# Editing a nanobody against a Fibrella Immunity 53 family protein

The target was an Immunity 53 family protein from Fibrella: MNELQSTLQWISDWFKVNCDGDWEHENQIMIQTISNPGWLLTVDLSDTTLENIEREETFDNSETDWYFYTISEKKFTGSGDLSKLPSLLYAFQENALLSQE

The starting nanobody, numbered sequentially along its chain: QVQLVESGGGLVQAGGSLRLSCAVSGRTYGILLAGWFRQAPGKEREFVATIDLVTGRTLYADSVKGRFTISRDTAKNMVFLQMNSLKIEDTALYYCAVTRAVLSTNPDRPSKYKYWGQGTQVTVSS

Predicted starting complex, target first:
């Protein structure tokens, strides 16, 4: 399984671990395109180990090589150029793994 | 680097209207949220309106609901505030602000916004 496939499986398992019959009705992982152009990844973090984390990461090399994410107000919010969807998924996974320690 | 320039302020009689504009330039990619804030002399900066630049959803302070409308022109990187039925208490320095966070369910606080303009003065006279 390549790195991206493993990350997607991990994210699925992470979501499953947080399900309790109610949480999954109020909390979502969303992936969408944005008009920059680029990707937007949002993950609701209420009642997870990430909910109180405050973090910001910026990377801005050029208008075709950029990403940003924040964790704040119980939400992961990441955006990046069209090549950065894997990078955003990896960033979410990394933060979630650190919070489990 | 993101630059914001407000325009459209001025002197107007109570009951009148003004339209504020905010031109956003520079490294604007990934900006998701725009808002208007205001500050009267001797008061803290207060929330006026915000717009989610992706969905177009808006949030307004109670004091301006039904009178003010926030909007955007995504192609021109512009944000607007249409102010109708102006009152003397609307007198303030009006700031445009943007950030890479998404709209929350709570009234937005100035600390959420990373980039700010220098403001445009709105003065409402009787």

Every structure and binding outcome here was computed, and none was measured in the lab.

## 1. Positions 100, 104 and 105

The first nanobody mutant had asparagine in place of Arg100, glycine in place of Ser104 and proline in place of Thr105, all in CDR3. It was predicted to destabilize the complex. Arg100 had rested against the target's Phe68, and Ser104 had grazed its Glu73. No reliable pose emerged to explain the loss, and the starting design remained the current lead.

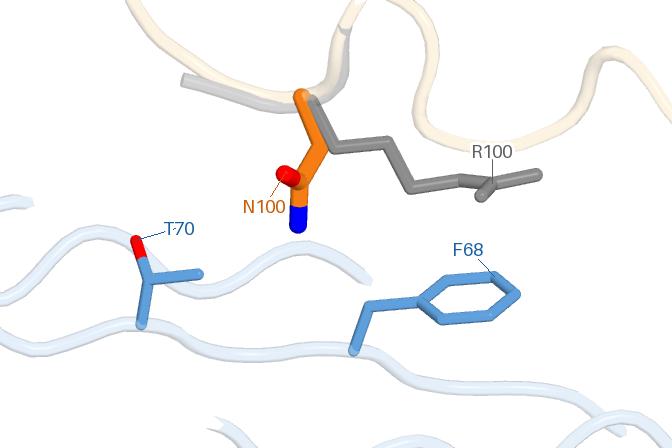
Asparagine (orange) in place of Arg100 (gray), overlaid on the earlier pose, with target Phe68 and Thr70 (blue). Throughout, dashed lines are the polar contacts of just the one model drawn; the text goes by what most predictions agree on, which may be fewer bonds.

## 2. Positions 29, 100 and 109

Next came tryptophan in place of Tyr29, serine in place of Arg100 and aspartate in place of Arg109. These edits were predicted to be very harmful. Tyr29, in CDR1, had nestled among the target's Asn36, Asp60, Ser62, Glu63, Trp66 and Phe68, hydrogen bonding to Asp60, while Arg109 had no regular partner. The mutant's placement was uncertain, and no edit could be singled out.

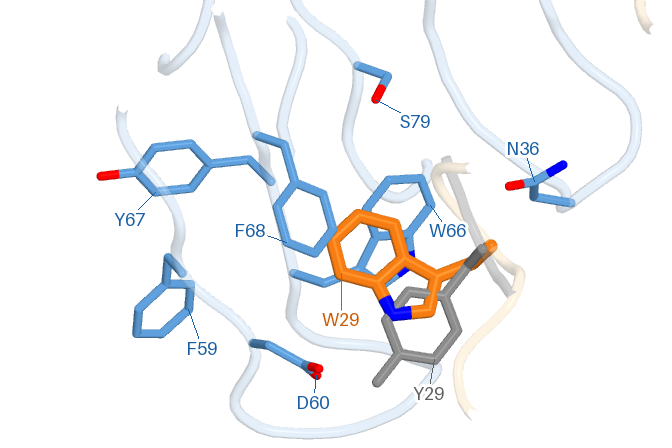
Tryptophan in place of Tyr29, overlaid on the earlier pose near target Asp60, Trp66 and Phe68.

## 3. Positions 29 and 32

Glutamate in place of Tyr29, with serine in place of Leu32, was predicted to destabilize the complex greatly. Leu32 had brushed the target's Ile34, Leu40 and Thr77. No dependable pose was found, but trading an aromatic ring for a negative charge beside the target's Asp60 plausibly cost packing and added repulsion.

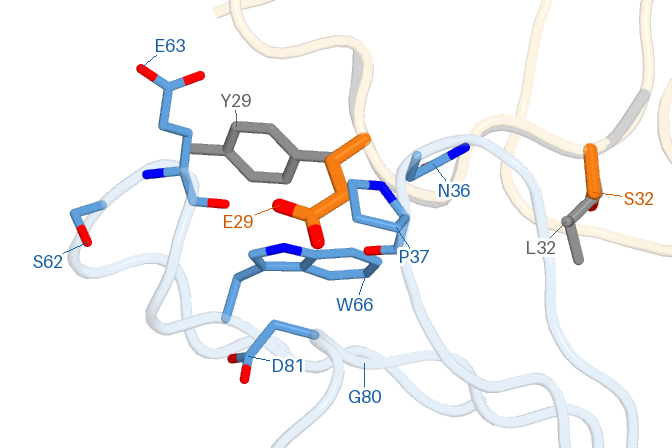
Glutamate and serine in place of Tyr29 and Leu32, overlaid on the earlier pose near target Asn36, Glu63 and Trp66.

## 4. Positions 29 and 105

Tryptophan in place of Tyr29, with glutamate in place of Thr105, was predicted to stabilize the complex. Trp29 kept the hydrogen bond to the target's Asp60 and most of tyrosine's packing, and its broader ring may have suited the aromatic neighbours there. Glu105 just reached the target's Glu73, where threonine had made no lasting contact. Either edit could have contributed, and this mutant became the current lead.

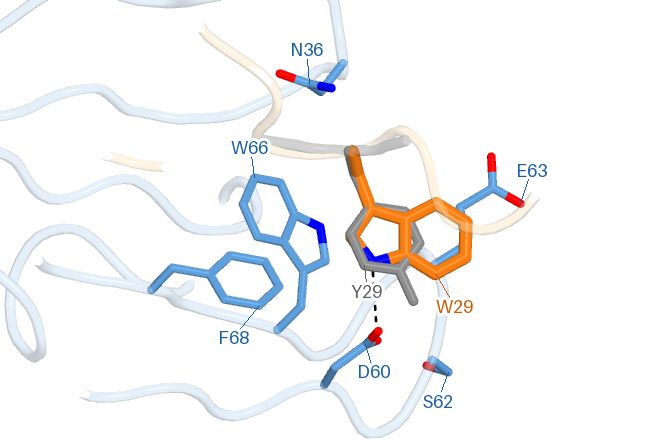
Tryptophan in place of Tyr29, among target Asp60, Ser62, Glu63, Trp66 and Phe68.

## 5. Positions 106 and 107

Further along CDR3 came serine in place of Asn106 and alanine in place of Pro107. The pair was predicted to be helpful. Asn106 had only skimmed the target's Glu73, whereas Ser106 hydrogen bonded to it, a natural role for a hydroxyl beside a carboxylate. Position 107 stayed off the target, though removing proline perhaps let the loop adjust. Both edits joined the current lead.

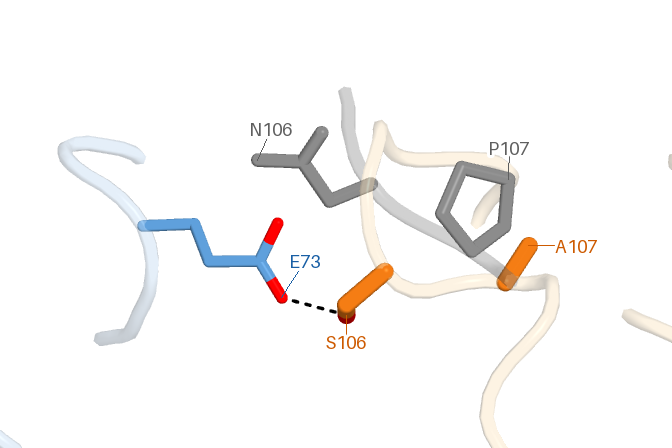
Serine and alanine in place of Asn106 and Pro107, with target Glu73.

## 6. Positions 55, 100 and 104

This mutant combined aspartate in place of Thr55, histidine in place of Arg100 and arginine in place of Ser104. It was predicted to leave stability about unchanged, so the current lead stayed. Position 55, in CDR2, remained off the target. His100 preserved the packing against target Phe68, and Arg104 bonded to target Glu73 through the backbone. New contacts with the target's Asn36 and Glu73 may have offset the salt bridges lost by the nanobody's Lys112 and Lys114.

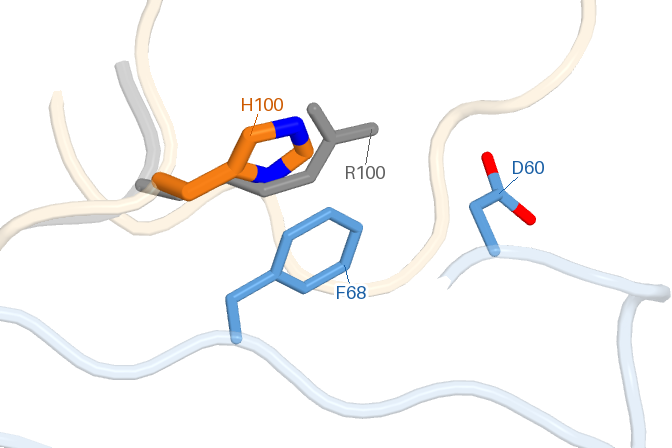
Histidine in place of Arg100, with target Asp60 and Phe68.

## 7. Positions 30, 105 and 106

What about aspartate in place of Gly30, tryptophan in place of Glu105 and threonine in place of Ser106? Together they were predicted to be severely harmful. The nanobody adopted a different pose, with positions 105 and 106 leaving the target's Glu73 for its Asp60 and Glu63. Gly30 had lain close to target Asn36, Trp66 and Ser79, where a side chain may not have fitted.

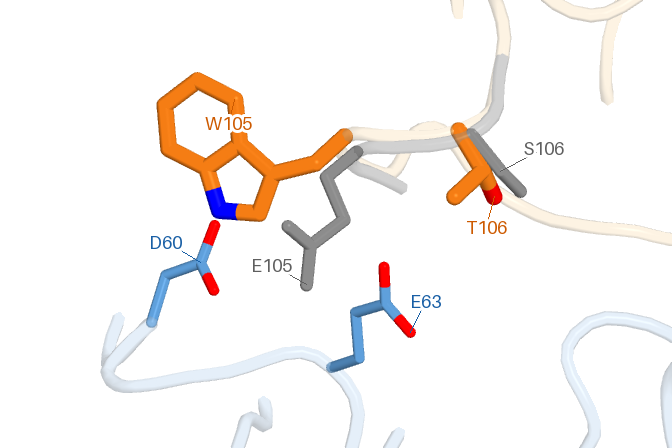
Tryptophan and threonine in place of Glu105 and Ser106, near target Asp60 and Glu63, with the old binder overlaid on the new pose.

## 8. Positions 30, 102 and 106

Tyrosine in place of Gly30, leucine in place of Val102 and methionine in place of Ser106 were predicted to destabilize the complex sharply. Val102 had sat against the target's Thr77. All three edits added bulk, and methionine removed the hydroxyl that had bonded to target Glu73. Crowding was plausible, but there was no trustworthy pose to confirm it.

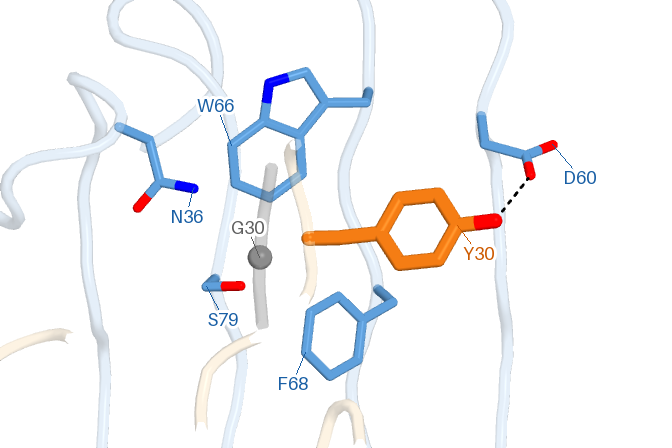
Tyrosine in place of Gly30, with target Asn36, Trp66 and Ser79.

## 9. Positions 55 and 104

Aspartate in place of Thr55 and arginine in place of Ser104 returned, this time with Arg100 intact. They were predicted to be harmful. Serine's hydrogen bond to target Glu73 again became a backbone bond, and the nanobody's Arg27 lost its packing against target Asp60. Mutant 6 differed only by His100, suggesting that histidine helped in that setting.

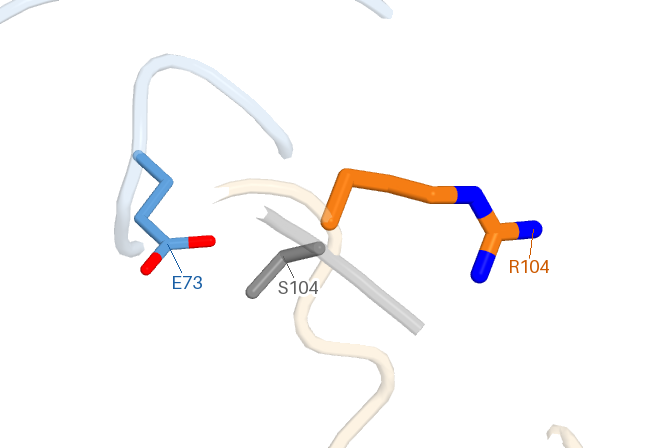
Arginine in place of Ser104, with target Glu73.

## 10. Positions 32, 100 and 102

Then came glycine in place of Leu32, tyrosine in place of Arg100 and asparagine in place of Val102. This set was predicted to be very harmful. The mutant could not be placed with confidence. It had given up nonpolar side chains facing the target's Ile34, Leu40 and Thr77, which may have left that surface poorly covered.

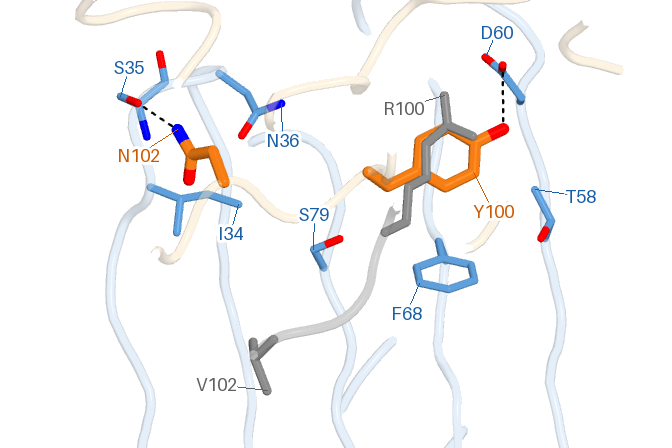
Tyrosine and asparagine in place of Arg100 and Val102, with target Ile34, Asp60 and Phe68.

## 11. Positions 30 and 106

Serine in place of Gly30, with glycine in place of Ser106, was predicted to destabilize the complex greatly. The new contacts were uncertain. Even a small side chain at 30 might have crowded the target's Asn36, but losing the hydroxyl that bonded to its Glu73 was an equally reasonable explanation.

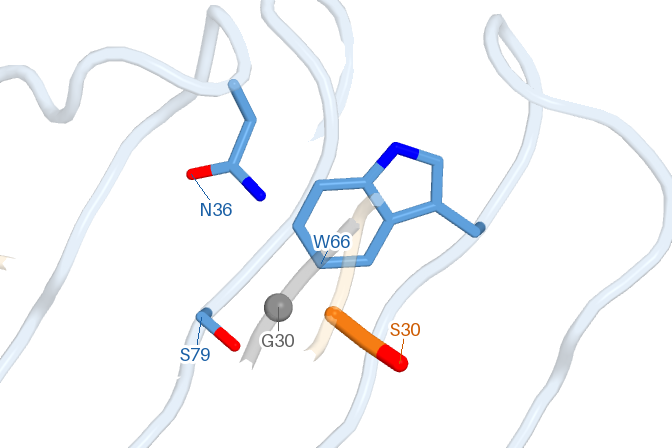
Serine in place of Gly30, with target Asn36, Trp66 and Ser79.

## 12. Positions 29, 33 and 100

Here the edits were tyrosine in place of Trp29, threonine in place of Leu33 and phenylalanine in place of Arg100. They were predicted to do considerable harm. Both 29 and 100 had leaned on the target's Phe68, while Leu33 had no consistent target contact and perhaps supported the nanobody's own loops. Without a convincing pose, the cause stayed open.

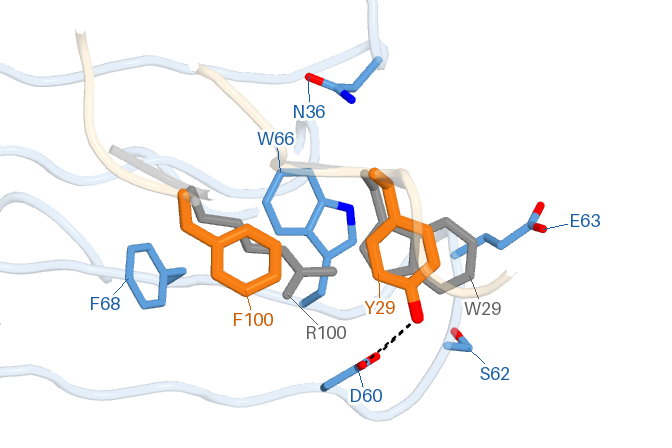
Tyrosine and phenylalanine in place of Trp29 and Arg100, with target Asp60, Trp66 and Phe68.

## 13. Positions 100 and 104

Histidine in place of Arg100 and arginine in place of Ser104, now with Thr55 intact, were predicted to destabilize the complex. His100 still met target Phe68, but despite some new contacts, the salt bridges from the nanobody's Lys112 and Lys114 to target Glu73 and Glu56 disappeared. Mutant 6 had also lost them yet fared better, hinting at a benefit from Asp55 that no direct contact explained.

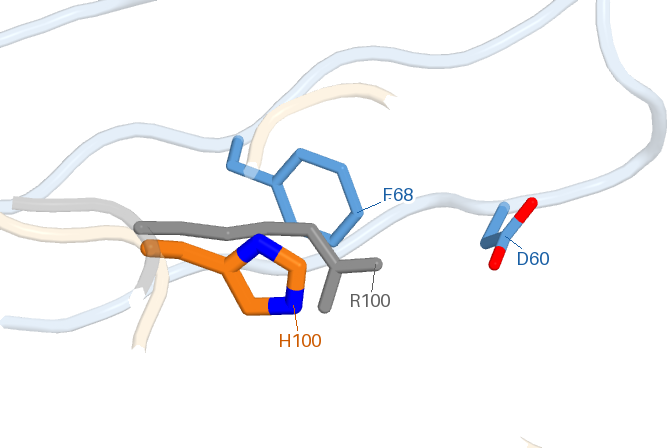
Histidine in place of Arg100, beside target Asp60 and Phe68.

## 14. Positions 102, 104 and 106

Leucine in place of both Val102 and Ser104, with arginine in place of Ser106, was predicted to be harmful. Position 102 shifted from the target's Thr77 to its Leu40, and position 104 lost its hydrogen bond to target Glu73. Arg106 did form a salt bridge with that glutamate, apparently without making up the difference.

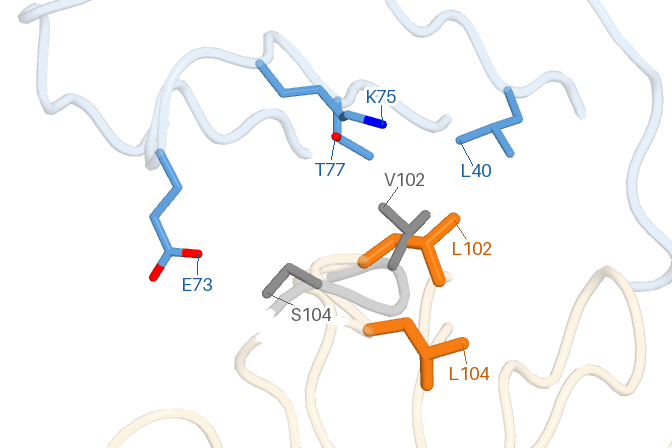
Leucines in place of Val102 and Ser104, with target Leu40, Glu73 and Thr77.

## 15. Positions 27, 32 and 106

This mutant carried lysine in place of Arg27, alanine in place of Leu32 and arginine in place of Ser106. It was predicted to destabilize the complex severely. Arg27 had formed a salt bridge with the target's Asp60 and hydrogen bonds to the backbone of Asp60 and Asn61. Lysine kept the charge but perhaps could not reproduce that network, although no reliable pose was available to check.

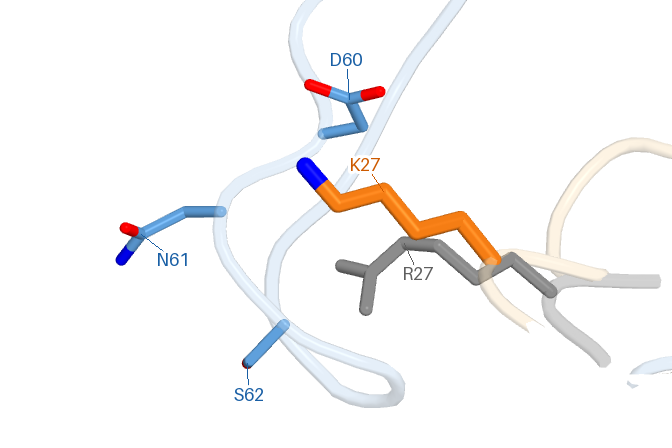
Lysine in place of Arg27, with target Asp60, Asn61 and Ser62.

## 16. Positions 55, 99 and 100

Aspartate in place of both Thr55 and Thr99, with histidine in place of Arg100, was predicted to stabilize the complex. His100 took over arginine's contact with target Phe68, and the nanobody's Glu105 gained a backbone hydrogen bond to target Glu73, while its Arg27 lost packing and its Lys112 a salt bridge. Neither 55 nor 99 steadily touched the target before or after, so the contacts did not fully explain the gain. All three edits entered the current lead.

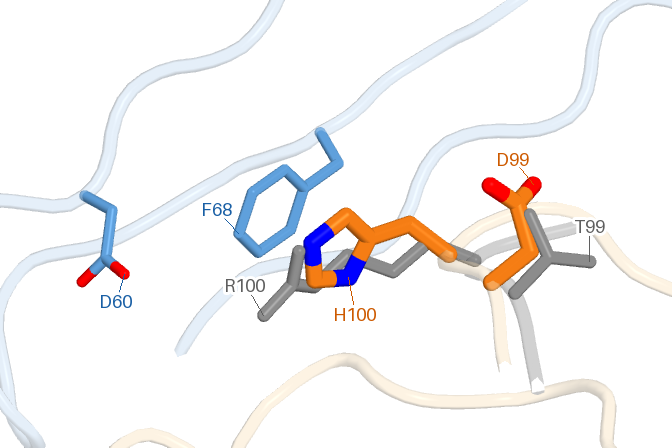
Histidine and aspartate in place of Arg100 and Thr99, with target Asp60 and Phe68.

## 17. Positions 32 and 104

Phenylalanine in place of Leu32, with lysine in place of Ser104, was predicted to be very harmful. Phe32 pressed against the target's Ile34 and Leu40, which leucine had only grazed. But position 104 left target Glu73 for Asp60, Glu63 and Trp66, and the nanobody's Arg27 lost its bonds to the target backbone. The new contacts seemed to come at the expense of the established arrangement.

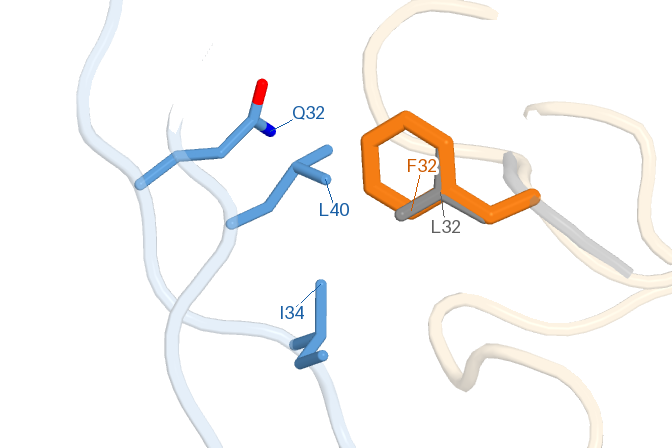
Phenylalanine in place of Leu32, near target Gln32, Ile34 and Leu40, with the old binder overlaid on the new pose.

## What the predictions favored

The best design was mutant 16, predicted to form a far more stable complex than the starting nanobody: QVQLVESGGGLVQAGGSLRLSCAVSGRTWGILLAGWFRQAPGKEREFVATIDLVDGRTLYADSVKGRFTISRDTAKNMVFLQMNSLKIEDTALYYCAVDHAVLSESADRPSKYKYWGQGTQVTVSS

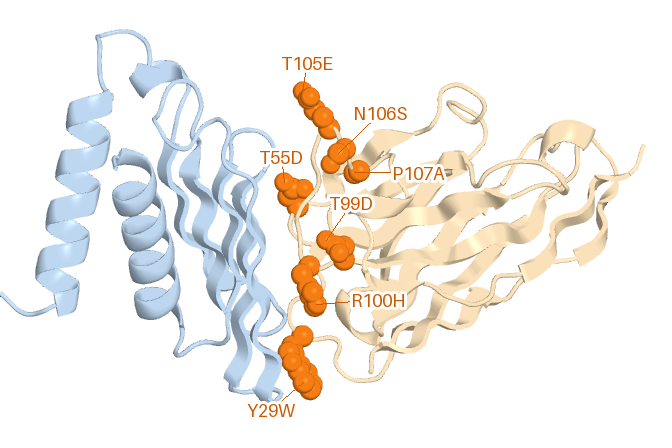
The whole final complex, with the target pale blue, the nanobody pale orange and side chains differing from the start as orange spheres.

It carried forward Trp29, Asp55, Asp99, His100, Glu105, Ser106 and Ala107. These arrived in groups, so their individual contributions remained uncertain.

In CDR1, the predictions favored arginine at 27 to engage the target's Asp60 and nearby backbone, and a large aromatic hydrogen bond donor at 29 against its Asp60 and Trp66. They favored compact nonpolar side chains on the target's strands, with the nanobody's Val54 on Ile34 and Leu40 and its Val102 on Thr77. Histidine or arginine at 100 covered target Phe68, small hydroxyls at 104 and 106 bonded to target Glu73, and lysine at 114 paired with target Glu56.

As for what to avoid, every mutant that replaced the nanobody's Gly30 or Leu32 fared far worse, though always alongside other edits, and none with a long side chain at 104 or 106 improved on the current lead. Overall, the predictions favored preserving the CDR1 contacts around the target's Asp60 while approaching its Glu73 with small polar residues.